The target is a sulfate transporter from Salmonella enterica, or possibly one domain of it: MTPQLTWTREAGTLMLAGELDQDVLTPLWDARVEAMTGVTRIDLSQISRVDTGGLALLAHLVNQAKKTGQCRVAVWR

The starting binder is an antibody Fv: VH: EVKLEESGGGLVQPGGSMKLSCAASGFKLSDYVMDWVRQSPEKGLEWVAEIQIKLVNYATNYAESVKGRFTISRDDSRSVVYLQMNNLKPEDTGIYYCTGGRLRYWGQGTTLTVSS VL: DIVLTQSPASLAVSLGQRATISCRASESLLKNGMNLLNWFQQKAGQPPKFLIYAASNRYSGVPARFSGSGSGTDFSLIIHPVEEDDTAVYFCQQTKGETVTFGGGTKLEIK

Predicted complex (target, then binder):
């Protein structure tokens, strides 16, 4: 079954696509250290929904990145 | 069950105005990016407008063909999305779909006809 | 605007065989390592139905016989094996540009 949340990392940007909700976030949560390596920007332009679990995950990822450097959320185009 | 129900379509003369409504039920509207998409035999599917969630300040974006004439808005407390359409043109004729979750959910559409 | 050109405009495929629908973009849809192309199905008298996002990811509830492939400017929707229920028009859509655009559609018939 194809995941309903996918992500890619390139040149300091983590781009997310699909649903950022508590029912589908576990793969990203489990990969959070690897996914955020070198990340200074999170691009949400392809996200379709965010619930409270998704907000909590985003807050955690930003805090994790602040401990190793600066991270900003790039929220639209 | 996710449900989107459009209303407000009809016949209008060129230069007129119309406001479409989209009632959302079965999900928490405030979590979802919402769009309007229209369809006509001549032009096929055309994206019209999007409105973002609160996390990104309800940012909006429009197709060039409607910019300055159409305004998308949302009232999350009432679970409704709107499309205000001004200075309507015959080329705006079509079926207007309310969509949720970046076109993952679709209503059945409401028909707008712009004709003399 | 980014132009999406679909081919063929229509095709007829025998039950159980493979259907391949192409979508070509006027510029690369690759951004930050992700191909920003989606696929939709529209049956007669119904709104479009979301099938595939980011070129190859099936949406929830979409059967495994639907798959997407391609990168950059050239993309394909593959339906294998084709079933009678697959009679529909199929659209590609890009979300990379400042505005969203659709392809012109490909009509699939089961012979």

The heavy chain (HC) meets a target loop running from Ser45 to Asp51, while the light chain (LC) lies across the target's N-terminal segment and the strand carrying Met15 and Ala17. Numbering is sequential along each chain, and residues without an HC or LC tag belong to the target. All structures and binding effects here are computed, not measured in a laboratory.

What does HC R102K + LC G97T do? In CDR-H3, HC Arg102 hydrogen-bonds to the backbone of Ser45 and Ile47 and rests against Gln46 through Ser48, while LC Gly97 in CDR-L3 has no consistent contact. The pair is predicted to stabilize the complex and is carried forward. HC Lys102 keeps the Ser45 bond and the contact with Ser48, LC Thr97 stays clear of the target, and LC Asn32 gains hydrogen bonds to Thr8. Lysine may be enough to engage this backbone, but neither change can take the credit alone.

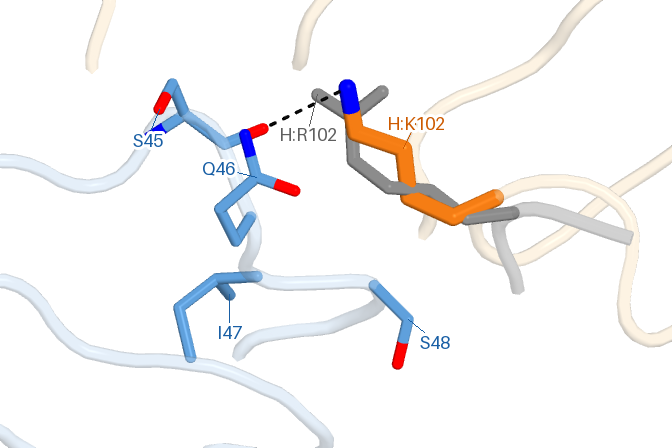
HC R102K beside Ser45 to Ser48, with the old side chain gray, the new one orange and target residues blue. Dashes in these pictures mark polar contacts in a single prediction; a bond that most other predictions lack is treated as absent in the text.

How does LC K31R fare? LC Lys31, in CDR-L1, only grazes Met15 and Asp43. Predicted affinity increases, and this becomes the best design so far. LC Arg31 forms a salt bridge with Asp43, hydrogen-bonds to Ser45 and lies against Trp76, while HC Gln52 and HC Val56 settle against Val75. Arginine's longer reach and flat, charged tip probably let it serve both acidic and aromatic neighbors.

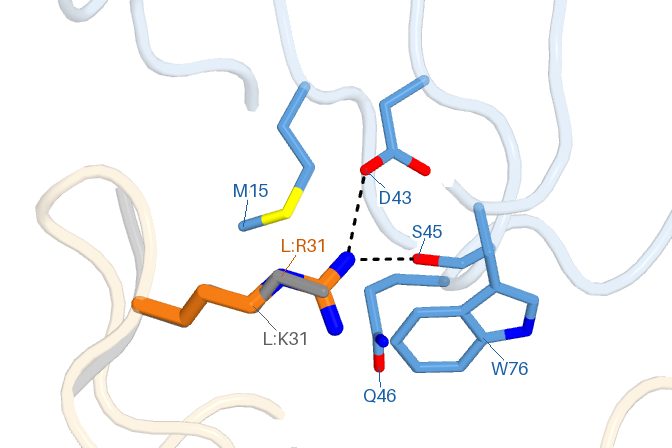
LC K31R with Met15, Asp43, Ser45 and Trp76.

What about HC K102R + LC T97D? HC Lys102 bonds to the Ser45 backbone and touches Ile47 and Ser48; LC Thr97 brushes Trp76. The result is a large predicted loss, so neither change stays. HC Arg102 regains its Ile47 bond, but LC Asp97 finds no partner and LC Glu98 moves from Trp76 to Arg77. An acid beside LC Glu98 may unsettle the loop, though the two changes cannot be separated.

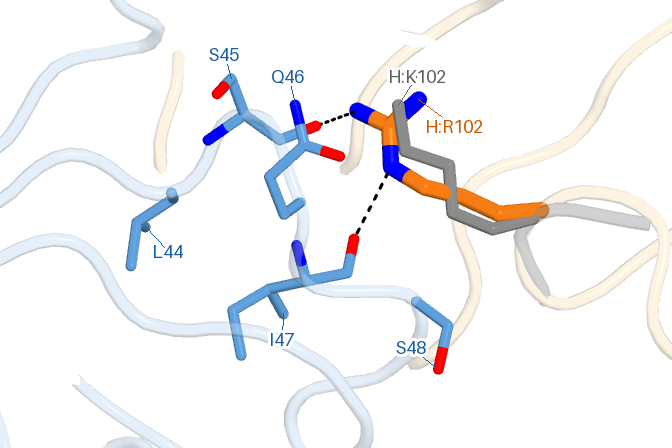
HC K102R with the loop from Leu44 to Ser48.

Where does HC G101D + LC S60N lead? HC Gly101 in CDR-H3 just reaches Ser48, and the backbone of LC Ser60 in CDR-L2 bonds to Gln4. The design ranks far worse, with no reliable binding arrangement in the model. There may be no room for a side chain at HC 101, but the LC change could also contribute.

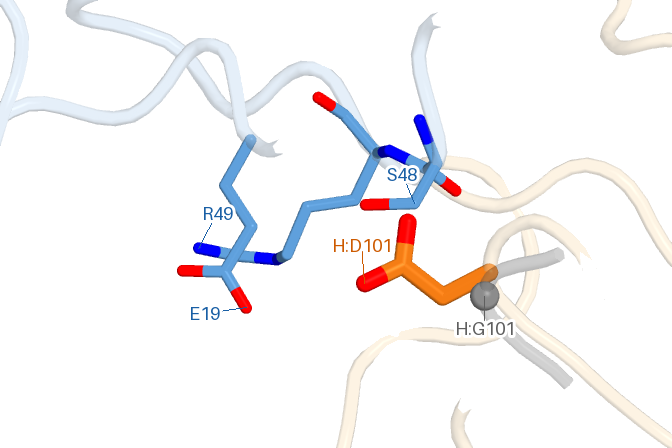
HC G101D overlaid on the earlier pose, near Glu19, Ser48 and Arg49.

What happens with HC Y32S? HC Tyr32, in CDR-H1, both hydrogen-bonds to Arg49 and lies against it. The change is predicted to destabilize the complex severely, leaving its geometry uncertain. Serine keeps a hydroxyl, but presumably cannot place it as far out or replace the ring's surface.

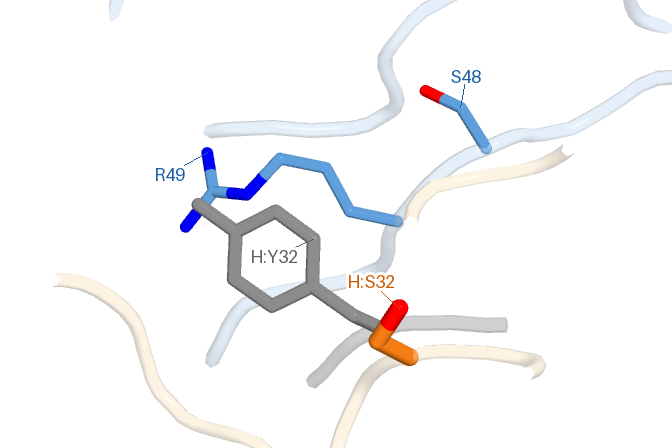
HC Y32S overlaid on the earlier pose, beside Ser48 and Arg49.

How about HC Y32E + LC L36D? These replace the same tyrosine against Arg49 and a CDR-L1 leucine that touches Met15 and Gln46. Predicted affinity falls sharply, and no dependable pose emerges. Glutamate could in principle pair with Arg49, but losing the ring and putting a charge beside Met15 may each be costly.

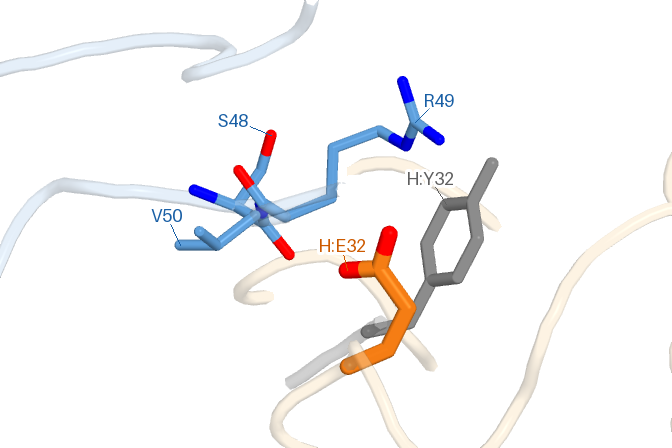
HC Y32E overlaid on the earlier pose, with Ser48, Arg49 and Val50.

What does LC R31M bring? LC Arg31 holds Asp43, Ser45 and Trp76. This step gives a large predicted loss. LC Met31 touches Met15 and Arg77 instead, the salt bridge and Ser45 bond vanish, and the HC contacts with Val75 go too. A long side chain without the charged tip seems insufficient.

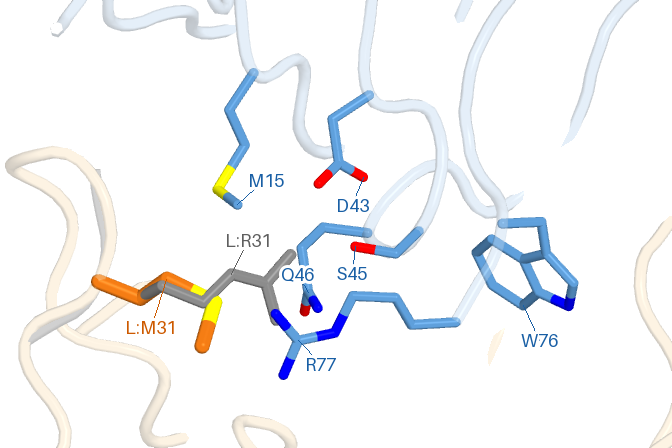
LC R31M among Met15, Asp43, Ser45, Trp76 and Arg77.

And HC G101Q + LC R31I? The changes replace the glycine beside Ser48 and the arginine paired with Asp43. The variant ranks far worse and cannot be placed confidently on the target. Isoleucine cannot form the salt bridge, and glutamine may crowd the loop; either could be responsible.

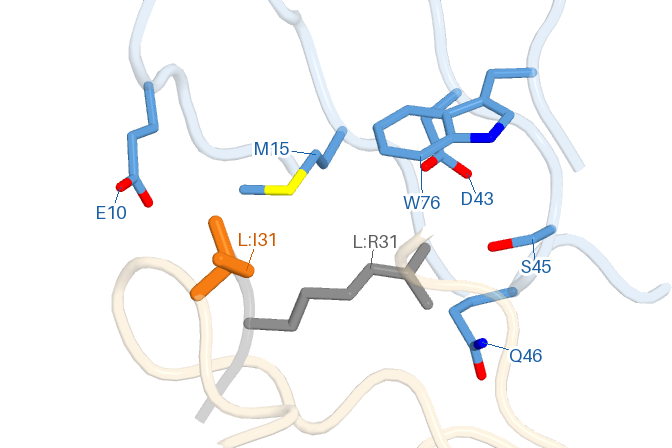
LC R31I with Met15, Asp43, Ser45 and Trp76.

What is the effect of HC K102S? HC Lys102 reaches the Ser45 backbone past Ile47 and Ser48. Predicted affinity decreases steeply, and the model settles on no clear pose. Serine is uncharged and probably too short to reach the backbone that both lysine and arginine engage.

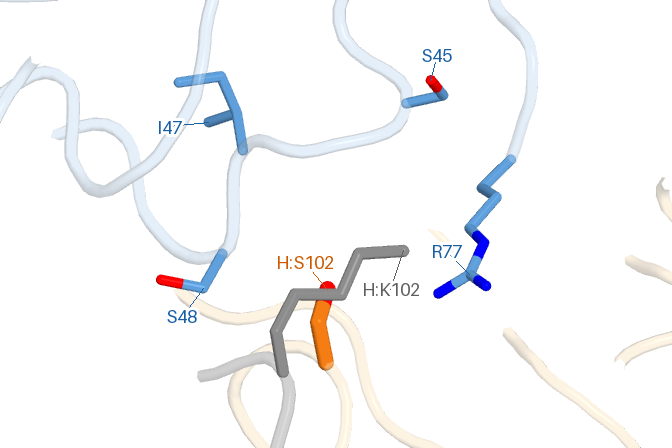
HC K102S near Ser45, Ile47 and Ser48.

How does HC Y32V compare? Again the residue replaced is the tyrosine that bonds to and covers Arg49. The predicted loss is large. HC Val32 still touches Arg49 but offers no hydrogen bond, and HC Gln52 loses Val75. A small nonpolar contact appears to be a poor substitute.

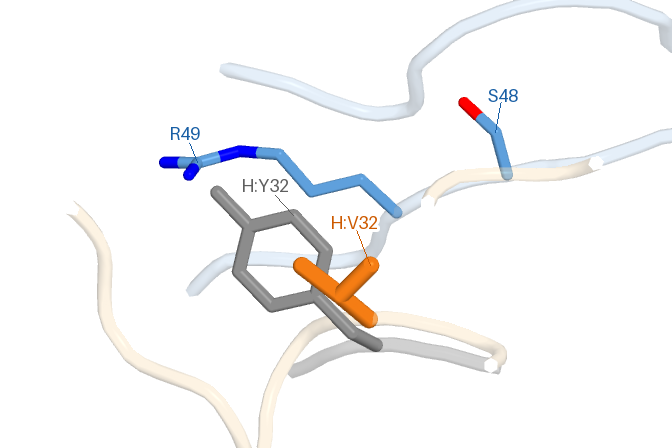
HC Y32V beside Ser48 and Arg49.

What comes of HC G101D + LC R58Y? HC Gly101 skims Ser48, and LC Arg58 in CDR-L2 bonds to Gln4 through its backbone. The pair is predicted to destabilize the complex greatly, with no trustworthy structure to inspect. Tyrosine could in principle keep a backbone bond, so suspicion falls on the aspartate, which has yet to be seen alone.

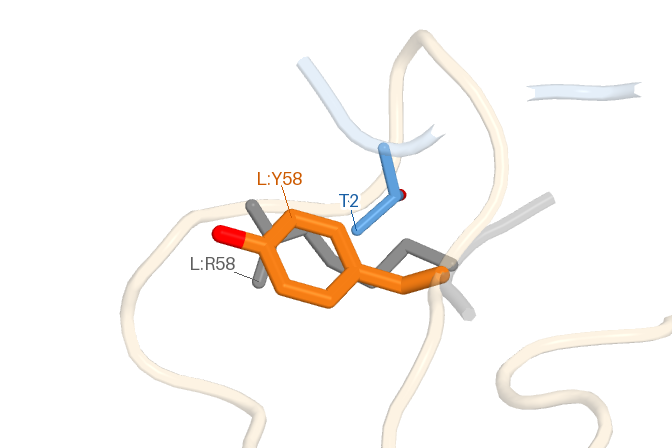
LC R58Y overlaid on the earlier pose, near Thr2.

What about HC G101Y + LC R58N? The same residues, next to Ser48 and Gln4, now become a large aromatic and a small amide. This ranks far worse, and its placement is again unresolved. Acid, amide and ring at HC 101 have all accompanied large predicted losses, suggesting a need for glycine's small size or flexibility, although each came with another change.

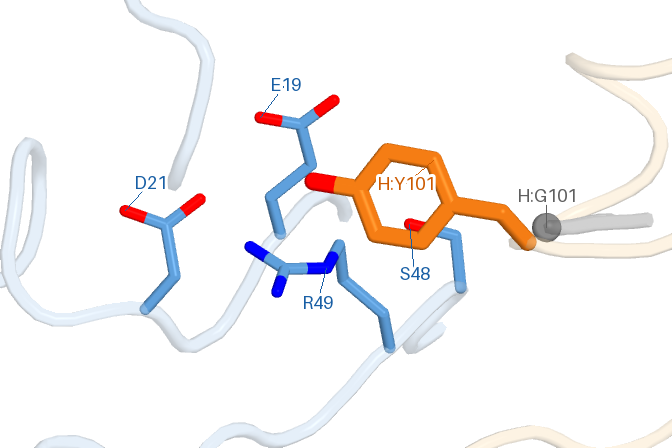
HC G101Y overlaid on the earlier pose, with Glu19, Asp21, Ser48 and Arg49.

Where does HC Y32L land? It puts a sizable aliphatic group where tyrosine meets Arg49. Predicted affinity drops a long way. HC Leu32 keeps the contact but lacks the hydrogen bond. Taken with serine and valine, this suggests that Arg49 prefers ring and hydroxyl together.

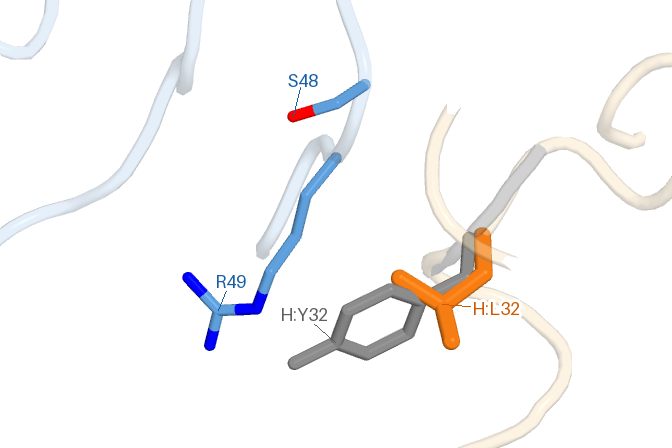
HC Y32L beside Ser48 and Arg49.

What does LC Y53F + LC E98R do? The framework residue LC Tyr53 bonds to the Pro3 backbone and covers Ala17 and Gly18, while LC Glu98 in CDR-L3 rests on Trp76. The outcome is a large predicted loss. The binder shifts: LC Phe53 touches Gln4, Ala17 and Gly18 without the hydrogen bond, LC Arg98 only grazes Arg77, and LC Arg31 loses Trp76. Reversing a charge near Arg77 may be the trouble, though the missing hydroxyl could matter too.

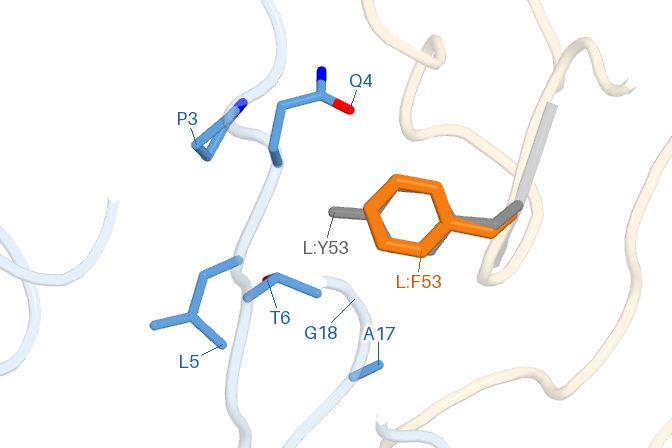
LC Y53F with Pro3 to Thr6, Ala17 and Gly18.

How does LC G33P fare? LC Gly33, in CDR-L1, lightly touches Thr8 and Glu10. The design ranks far worse and yields no convincing pose. Proline restricts the backbone and removes its NH, which may distort the loop carrying LC Arg31 and LC Asn32.

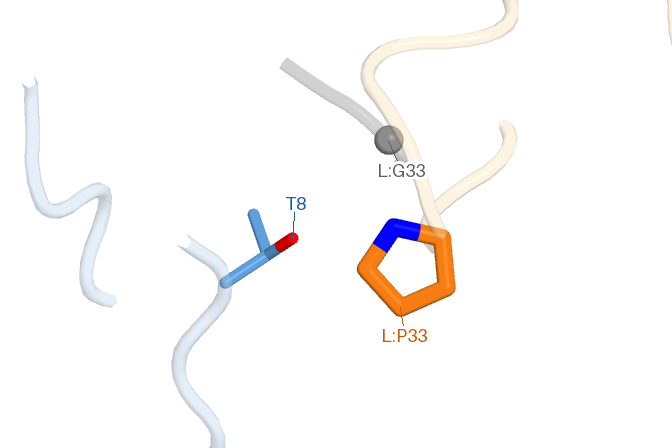
LC G33P near Thr8.

What happens with HC K102F? The lysine being replaced bonds to the Ser45 backbone and touches Ile47 and Ser48. Predicted affinity decreases heavily, and the binding geometry is uncertain. Phenylalanine has bulk but no side-chain donor, so with serine it points to a need for both reach and a positive, hydrogen-bonding tip.

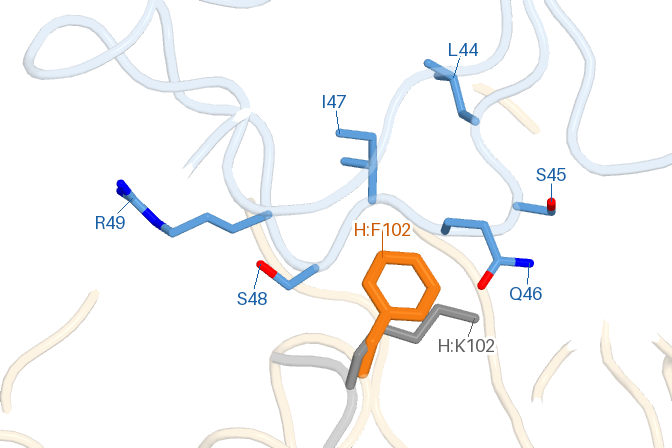
HC K102F overlaid on the earlier pose, along Leu44 to Arg49.

What about HC Q52H + LC Y53W? HC Gln52 in CDR-H2 touches Val75, and LC Tyr53 bonds to the Pro3 backbone while covering Ala17 and Gly18. This is a predicted gain and becomes the best design so far. HC His52 stays on Val75, while LC Trp53 gives up the hydrogen bond but spreads over Gln4, Leu5, Thr6, Ala17 and Gly18. Elsewhere, HC Val56 picks up Ala74, and HC Asp31 loses its salt bridge to Arg49. The broader ring may repay the lost bond, but histidine's share is unknown.

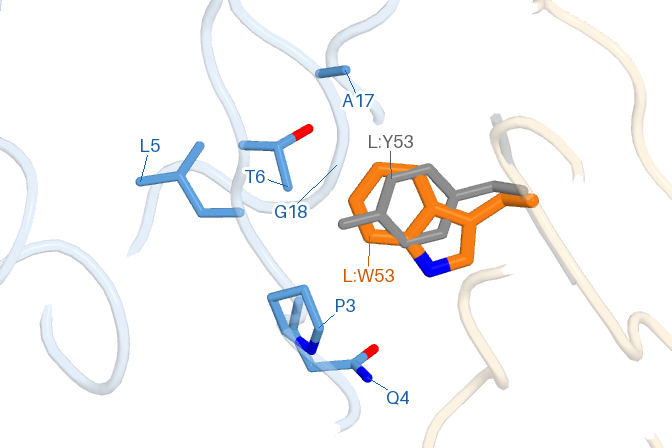
LC Y53W with Pro3 to Thr6, Ala17 and Gly18.

What is the effect of LC T95S + LC E98Y? In CDR-L3, LC Thr95 hydrogen-bonds to Gln46 through both backbone and side chain, and LC Glu98 rests on Trp76. The pair ranks worse and is dropped. LC Ser95 keeps those bonds and LC Tyr98 still touches Trp76, so the contacts do not explain the result.

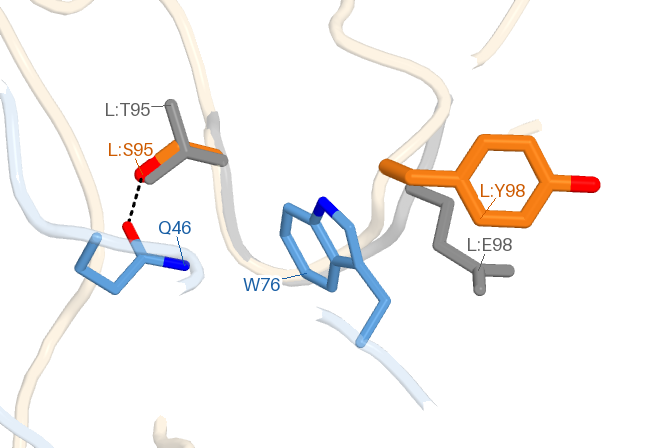
LC T95S + LC E98Y with Gln46 and Trp76.

The overall best design carries HC Q52H + HC R102K + LC K31R + LC Y53W + LC G97T. It ranks far better than the start, and its predicted interface is confident: VH: EVKLEESGGGLVQPGGSMKLSCAASGFKLSDYVMDWVRQSPEKGLEWVAEIHIKLVNYATNYAESVKGRFTISRDDSRSVVYLQMNNLKPEDTGIYYCTGGKLRYWGQGTTLTVSS VL: DIVLTQSPASLAVSLGQRATISCRASESLLRNGMNLLNWFQQKAGQPPKFLIWAASNRYSGVPARFSGSGSGTDFSLIIHPVEEDDTAVYFCQQTKTETVTFGGGTKLEIK

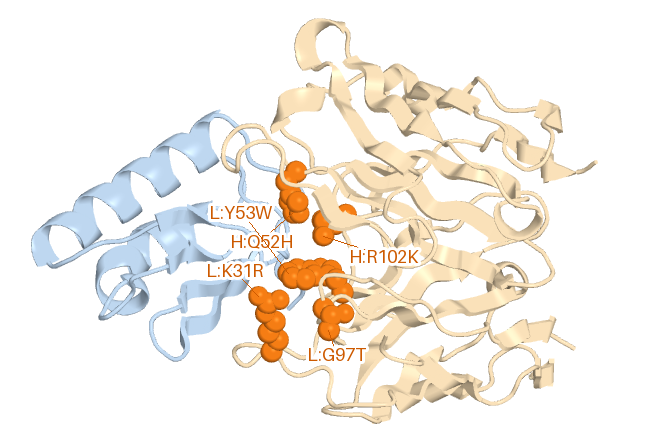
The whole final complex, with the target pale blue, the binder pale orange and the changed side chains as orange spheres.

So what does this target want? Along its Ser45 to Asp51 loop, the predictions favor tyrosine at HC 32 against Arg49 and a long, positive side chain at HC 102 reaching the Ser45 backbone, with lysine in the best design. Backbone bonds from HC Asp31 and HC Val33 also hold this loop in the model, and LC Thr95 secures Gln46. The clearest single predicted gain is arginine at LC 31, which pairs with Asp43 and lies on Trp76. Tryptophan at LC 53 over Ala17 and histidine at HC 52 against Val75 are favored as a pair.

The predictions argue against small or aliphatic residues at HC 32, uncharged ones at HC 102 or LC 31, and proline at LC 33. On weaker evidence from paired changes, they also favor keeping HC Gly101 and LC Glu98, and avoiding acids at LC 36 and LC 97.